The starting design is a minibinder of 82 residues, modelled against a DUF4180 domain-containing protein from Bacteroidota.

Target sequence: MEIQFEFYENGETKVAELLSRTLIHSAAEMLDIMMGAYYQGASSLIIHQGHLSGSFFDLKTGVAGDILQKFSTYRMRLAIIGKFDNFSSKSLADFIRESNKFGRINFCGNIEEARLALSK

Starting binder sequence: SKDEEFREALRILMKREKLRFLLTAFFMRLDNAKSLEESLKIAEEYEKEMIKNAESEEIKKIVKKFFKLLVEEVREEYAKNQ

This is the structural model for those sequences.
Amino acid sequence: MEIQFEFYENGETKVAELLSRTLIHSAAEMLDIMMGAYYQGASSLIIHQGHLSGSFFDLKTGVAGDILQKFSTYRMRLAIIGKFDNFSSKSLADFIRESNKFGRINFCGNIEEARLALSK
Amino acid sequence: SKDEEFREALRILMKREKLRFLLTAFFMRLDNAKSLEESLKIAEEYEKEMIKNAESEEIKKIVKKFFKLLVEEVREEYAKNQ
């Protein structure tokens, strides 16, 4: 199936937003998407929370950790757009704040926030 | 305070690349959990995995402290939503 991106110029960096409506079920599918963006010159990837299946982060697969390691190895940053502004859990809010400060994986509420996070 | 201890532990663990990835996966799974029982099983699972990936006894202690504090908060959250 064709993977489609929209590309943004963030100063000297290129950011790819995943436009495909396909649900990502596995780390292998995520790797294909990441590498597709990388080979088209992007240094950052934006996805939407709805692109990720509930099992994507299942520890049993063992592959999610390897994929996140590859983002780090290729110095590719990730932003996930979703509803993360509901702070009913202090632990989740603290984690999101620290992750966004670190800047490799950013949790954002909209495309404008995602592009800003990835420009830093 | 317990909140400050939690945040300090989180900052230390997040600096270690593999532990950062495990914490990311952990919180995404926890956000989707539907019960206290499921949440506690996920926490136990990830604590074991993070201890296996800790490079020193100091980091193992921080992992254990992190999950102790996290589990206390999770229990409190479910009690509030009864």

The binder's first helix lies along the target helix bearing Asp94, Phe95 and Glu98, and its second reaches across the target's Phe57, Leu68, Leu92 and Phe95. Its third helix meets the target near Leu59, and its fourth near Ser91.

Nothing here is measured in a lab: the structures are computed, and each effect is called from a model's assessment of the interface. Every candidate is made from, and compared with, the best design so far, called the template.

## Positions 11 and 27

What happens when the binder takes Arg11Leu and Phe27Trp? The pair is expected to hurt badly. Leu11 still touches the target's Glu98 but cannot form arginine's salt bridge. The bulkier Trp27 keeps the target's Leu92 and Phe95 while losing Ser91. Either the missing charge or the larger ring could be responsible.

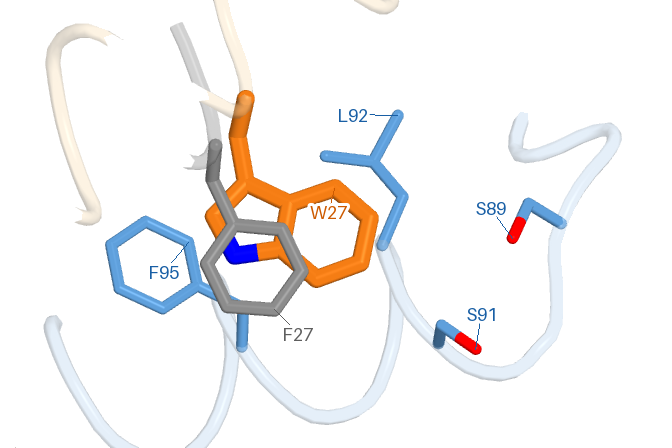
Phe27Trp beside Ser91, Leu92 and Phe95, with the old side chain gray, the new one orange and the target's residues blue. The close-ups each come from a single predicted structure, whose polar contacts are dashed; the text goes by what most predictions agree on, which may be fewer bonds.

## Positions 73 and 77

How do Glu73Ala and Glu77Arg fare in the fourth helix? Together they are expected to hurt a great deal. Glu73 hydrogen-bonds to the target's backbone at Lys90 and Ser91 and to the Ser91 side chain, whereas alanine only grazes Ser91. Arg77 touches the target's Ser89 as glutamate does. The lost hydrogen bonds are the likelier cause, though the charge reversal may contribute.

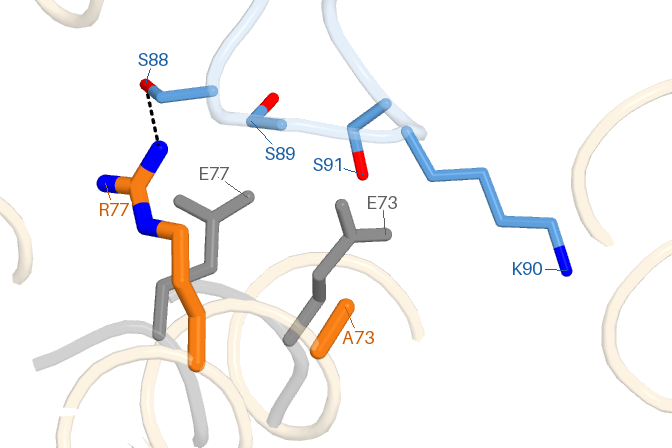
Glu73Ala and Glu77Arg near the target's Ser89, Lys90 and Ser91.

## Position 7

Does Arg7Lys matter in the first helix? It is expected to make little difference, so the template stays. Lysine rests against the target's Asp94 as arginine does, and keeps the positive charge, which lies close to the target's likewise positive Arg97.

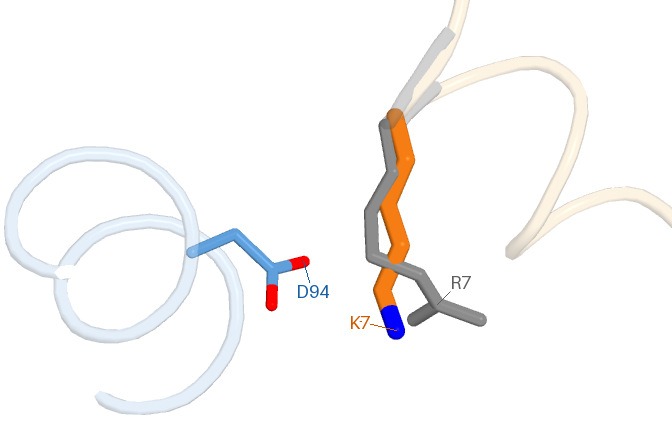
Arg7Lys beside the target's Asp94.

## Position 3

What does Asp3Gln do at the start of that helix? No real change is expected, and it is not kept. The salt bridge to the target's Lys90 gives way to a simple contact, and glutamine adds a hydrogen bond to the target's Asp94, perhaps an even trade.

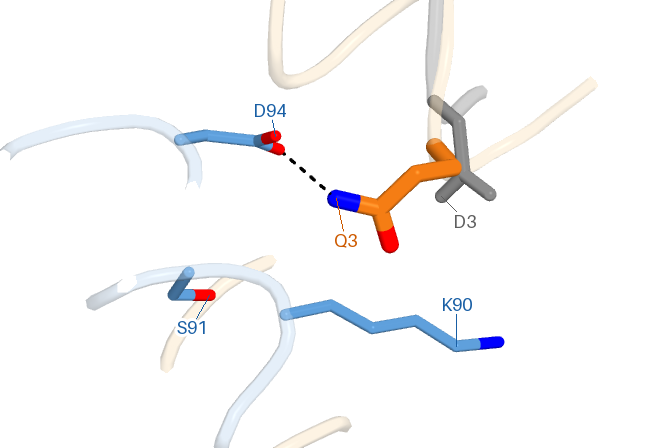
Asp3Gln near the target's Lys90 and Asp94.

## Positions 10 and 21

What follows from Leu10Tyr with Phe21Ala? This candidate is expected to hurt severely. Tyr10 holds the target's Phe95 and Glu98 but loses Asp94, and the binder's Phe6, Arg7 and Arg11 lose contacts too, suggesting that the larger side chain displaces the first helix. Ala21 meets the target's Gly65 and Leu68 but no longer Gln69. Neither mutation can be blamed alone.

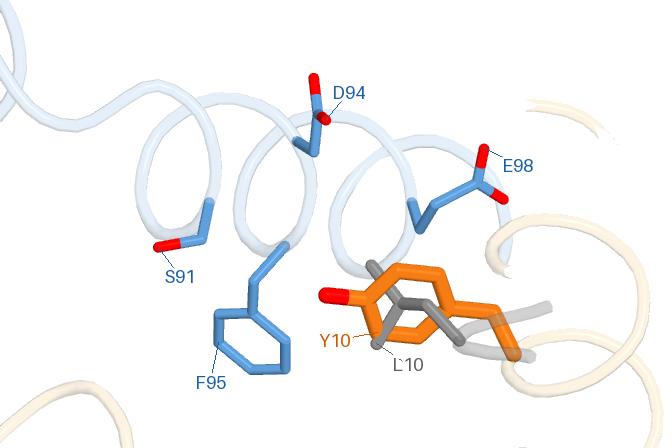
Leu10Tyr near the target's Asp94, Phe95 and Glu98.

## Positions 2 and 31

How does the binder respond to Lys2Ser and Asp31Asn? The two are expected to help, and both enter the template. Position 2 has no lasting contact with the target either way, and Asn31, in the second helix, lies against the target's Leu92 as aspartate does. Elsewhere, the binder's Met28 gains the target's Phe84. A neutral amide may suit the greasy Leu92 better than a charge, but the contacts do not settle the cause.

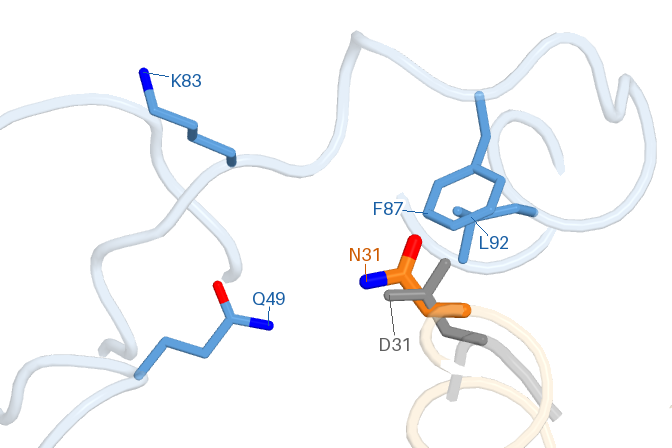
Asp31Asn near the target's Phe87 and Leu92.

## Position 24

What is the effect of Thr24Ile in the second helix? It is expected to leave things about level, and threonine stays. Isoleucine keeps the target's Phe95 and extends to Leu68 and Ile105, while the binder's Arg20 loses the target's Phe102. The added hydrophobic contact brings no clear predicted gain.

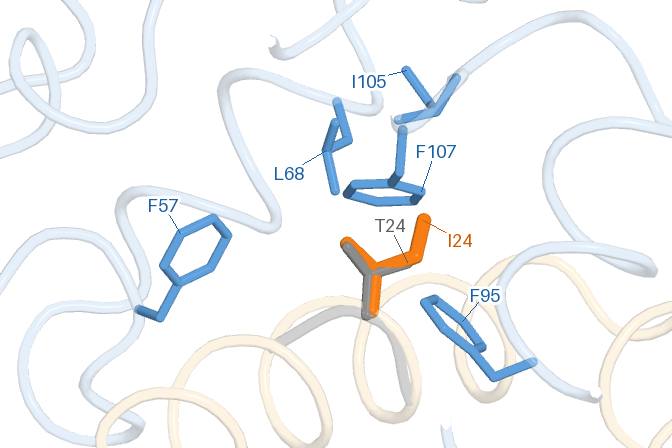
Thr24Ile among the target's Leu68, Phe95 and Ile105.

## Position 21

And Phe21Gln, a turn earlier? It is expected to be roughly neutral, leaving the template unchanged. Phenylalanine covers the target's Gly65, Leu68 and Gln69, while glutamine keeps only Leu68. The binder's Glu17 regains a hydrogen bond to the target's Ser72. An aromatic ring seems dispensable here.

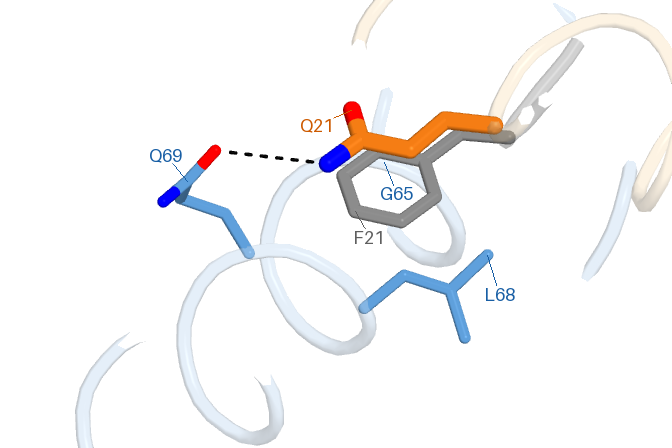
Phe21Gln beside the target's Gly65, Leu68 and Gln69.

## Positions 24 and 31

What if Thr24Ile comes with Asn31Ser? The combination is expected to hurt sharply. Ile24 now touches only the target's Phe95, and the shorter Ser31 trades the target's Leu92 for Phe87. Since Thr24Ile alone is about neutral on this template, the fault probably lies with serine or with the pairing.

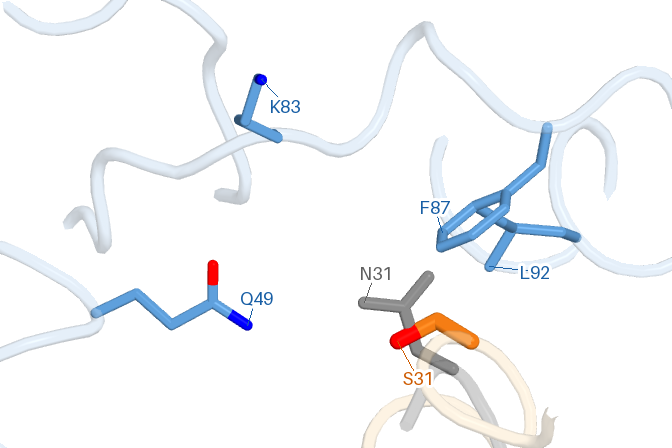
Asn31Ser near the target's Phe87 and Leu92.

## Positions 14 and 73

Where do Met14Glu and Glu73Gly lead? They are expected to hurt greatly, and the model cannot place this binder with confidence. In the template, Met14 nestles against the target's Phe95, Glu98 and Ser99, so glutamate would put a charge beside both a hydrophobic ring and another acid. Gly73 has no side chain to bond to the target's Lys90 and Ser91, and may loosen its helix. Either could explain the result.

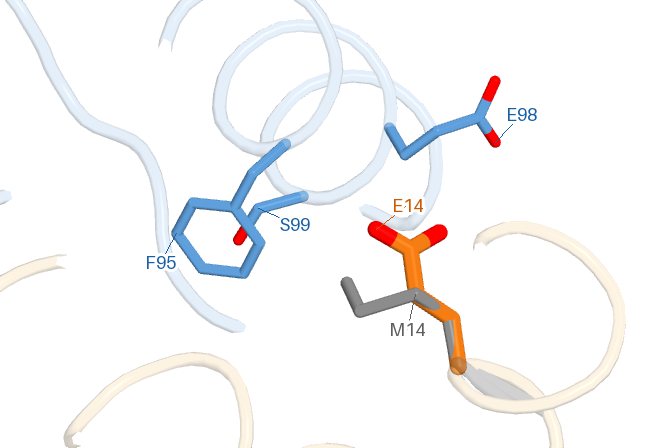
Met14Glu laid onto the template's pose, near the target's Phe95, Glu98 and Ser99.

## Position 77

What does Glu77Gln change? It is expected neither to help nor to hurt appreciably, and is left out. Glutamate only brushes the target's Ser88 and Ser89, while glutamine hydrogen-bonds to the Ser88 backbone. The negative charge appears unnecessary at this edge.

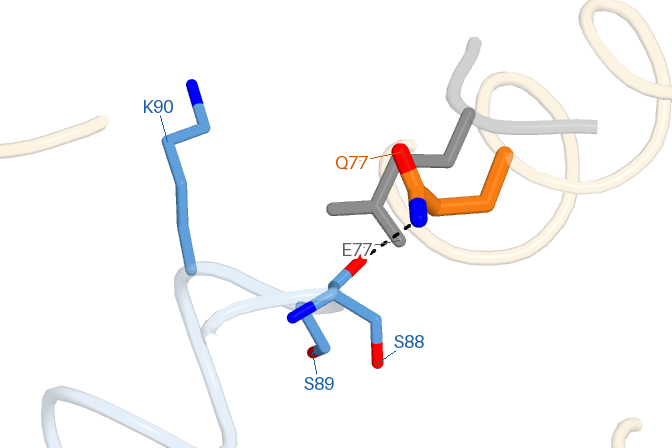
Glu77Gln beside the target's Ser88 and Ser89.

## Positions 25 and 46

What comes of Ala25Glu with Tyr46His? This pair is expected to help, and both are carried forward. Ala25, in the second helix, simply touches the target's Phe57. Glu25 reaches the target's Gly62, Ala64 and Gly65 and hydrogen-bonds to the glycine backbones. A carboxylate plausibly suits this spot, where a loop turns into a helix and can leave backbone NH groups free.

In the third helix, Tyr46 bonds to the target's Phe57 backbone and leans on Leu59, whereas His46 sits against Thr61. The binder's Glu17 also gains hydrogen bonds to the target's Gln69 and Ser72. The credit cannot be divided between the mutations.

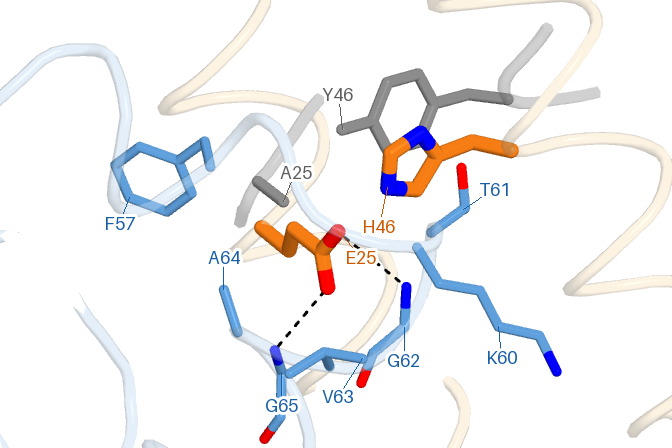
Ala25Glu and Tyr46His near the target's Phe57, Thr61, Gly62, Ala64 and Gly65.

## Position 7 again

How does Arg7Gln compare? It is expected to help, and joins the template. Arginine here forms a salt bridge with the target's Asp94 but also sits near Arg97. Glutamine hydrogen-bonds to Asp94 without carrying a charge, and the binder's Phe6 gains contact with Asp94 too. Relief of repulsion is a reasonable explanation, consistent with lysine offering no gain.

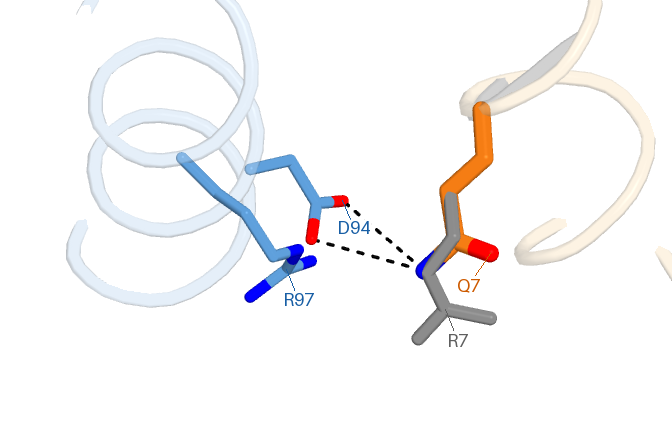
Arg7Gln near the target's Asp94 and Arg97.

## Positions 27 and 49

What about Phe27Leu with Glu49His? They are expected to hurt considerably. Leu27 keeps the target's Phe95 and finds Phe87 but gives up Ser91 and Leu92, and the binder's Asn31 also loses Leu92. His49 adds the target's Gly62 to its contact with Thr61, while the binder's Glu45 loses its hydrogen bond to Thr61. Either site could account for the drop.

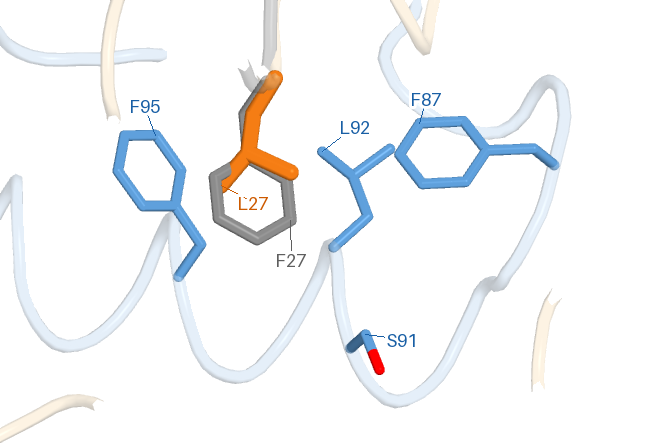
Phe27Leu among the target's Phe87, Ser91, Leu92 and Phe95.

## Positions 17 and 27

How do Glu17Pro and Phe27Tyr turn out? The candidate is expected to hurt markedly. Proline loses glutamate's hydrogen bonds to the target's Gln69 and Ser72, and may distort the second helix. Tyr27 retains the target's Ser91, Leu92 and Phe95, so the contacts point more toward proline, although the added hydroxyl could also be costly.

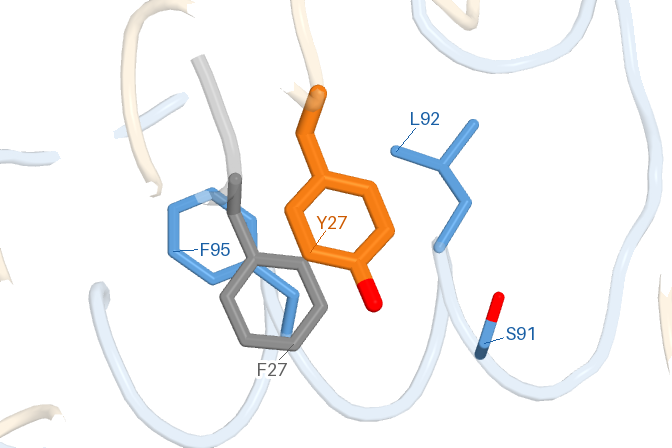
Phe27Tyr beside the target's Ser91, Leu92 and Phe95.

## Positions 27 and 31

What results from Phe27Val and Asn31Gln? These are expected to hurt heavily. Of the target's Ser91, Leu92 and Phe95, the small Val27 reaches only Phe95. Gln31 touches the target's Phe87 and Leu92, but the backbone hydrogen bond between Asn31 and the target's Asn86 is gone. Both mutations may disturb the fit of this patch.

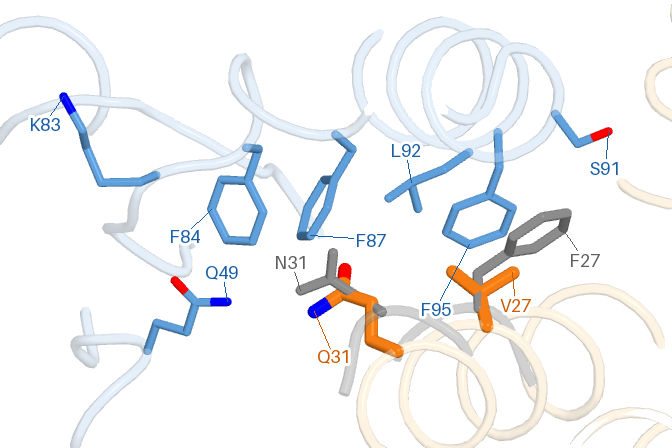
Asn31Gln and Phe27Val near the target's Phe87, Ser91, Leu92 and Phe95.

## Positions 23 and 29

What do Leu23Glu and Arg29Gln do to the second helix? They are expected to hurt badly, with no reliable placement of the binder. In the template, Leu23 just skims the target's Phe95 and Arg29 rests on Phe57. Those modest contacts do not explain so large an effect, though a charge at 23 might upset the binder's own fold.

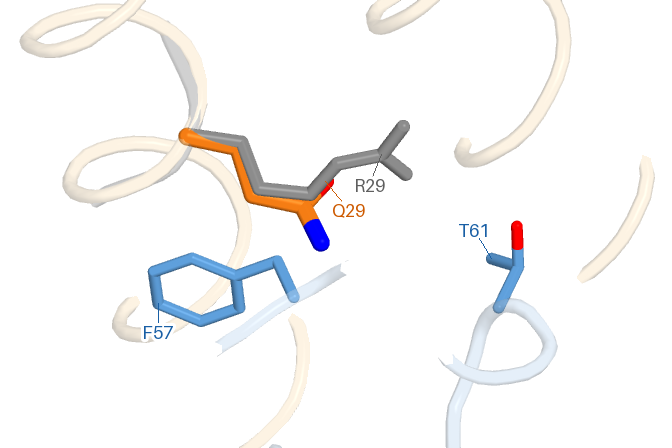
Arg29Gln laid onto the template's pose, near the target's Phe57 and Thr61.

## What the target wants

The best design carries Lys2Ser, Arg7Gln, Ala25Glu, Asp31Asn and Tyr46His. It is predicted to be far better than the start, and its interface is modelled with confidence.

Final binder sequence: SSDEEFQEALRILMKREKLRFLLTEFFMRLNNAKSLEESLKIAEEHEKEMIKNAESEEIKKIVKKFFKLLVEEVREEYAKNQ

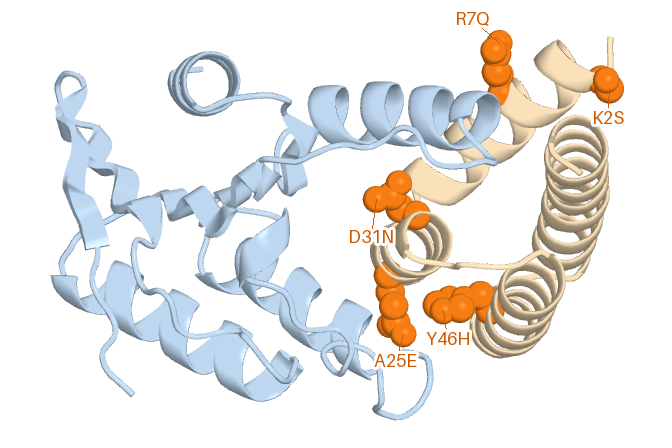
The final complex, with the target pale blue, the binder pale orange and the side chains that differ from the start as orange spheres.

The predictions favor a hydrophobic center, with the binder's Met14 and Phe27 on the target's Phe95, Met28 on Phe57, Ile80 and Phe107, and Leu10 alongside. Every candidate replacing Phe27 fares far worse, although each carries a second mutation.

Around that center they favor hydrogen-bonding side chains. The clearest case is the binder's neutral Gln7, facing the target's Asp94 and Arg97. With support only from paired mutations, they also favor Glu25 at the target's Gly62 to Gly65 backbone, His46 by Thr61, Glu73 at Lys90 and Ser91, Glu17 at Gln69 and Ser72, and Asn31 by Leu92.

Binder positions 3, 21 and 77 tolerate glutamine, and 24 tolerates isoleucine alone, without predicted gain. The predictions argue against a positive charge near the target's Arg97 and, more tentatively, against resizing residue 27 or 31, stripping the side chain from 73, or putting acids at 14 or 23.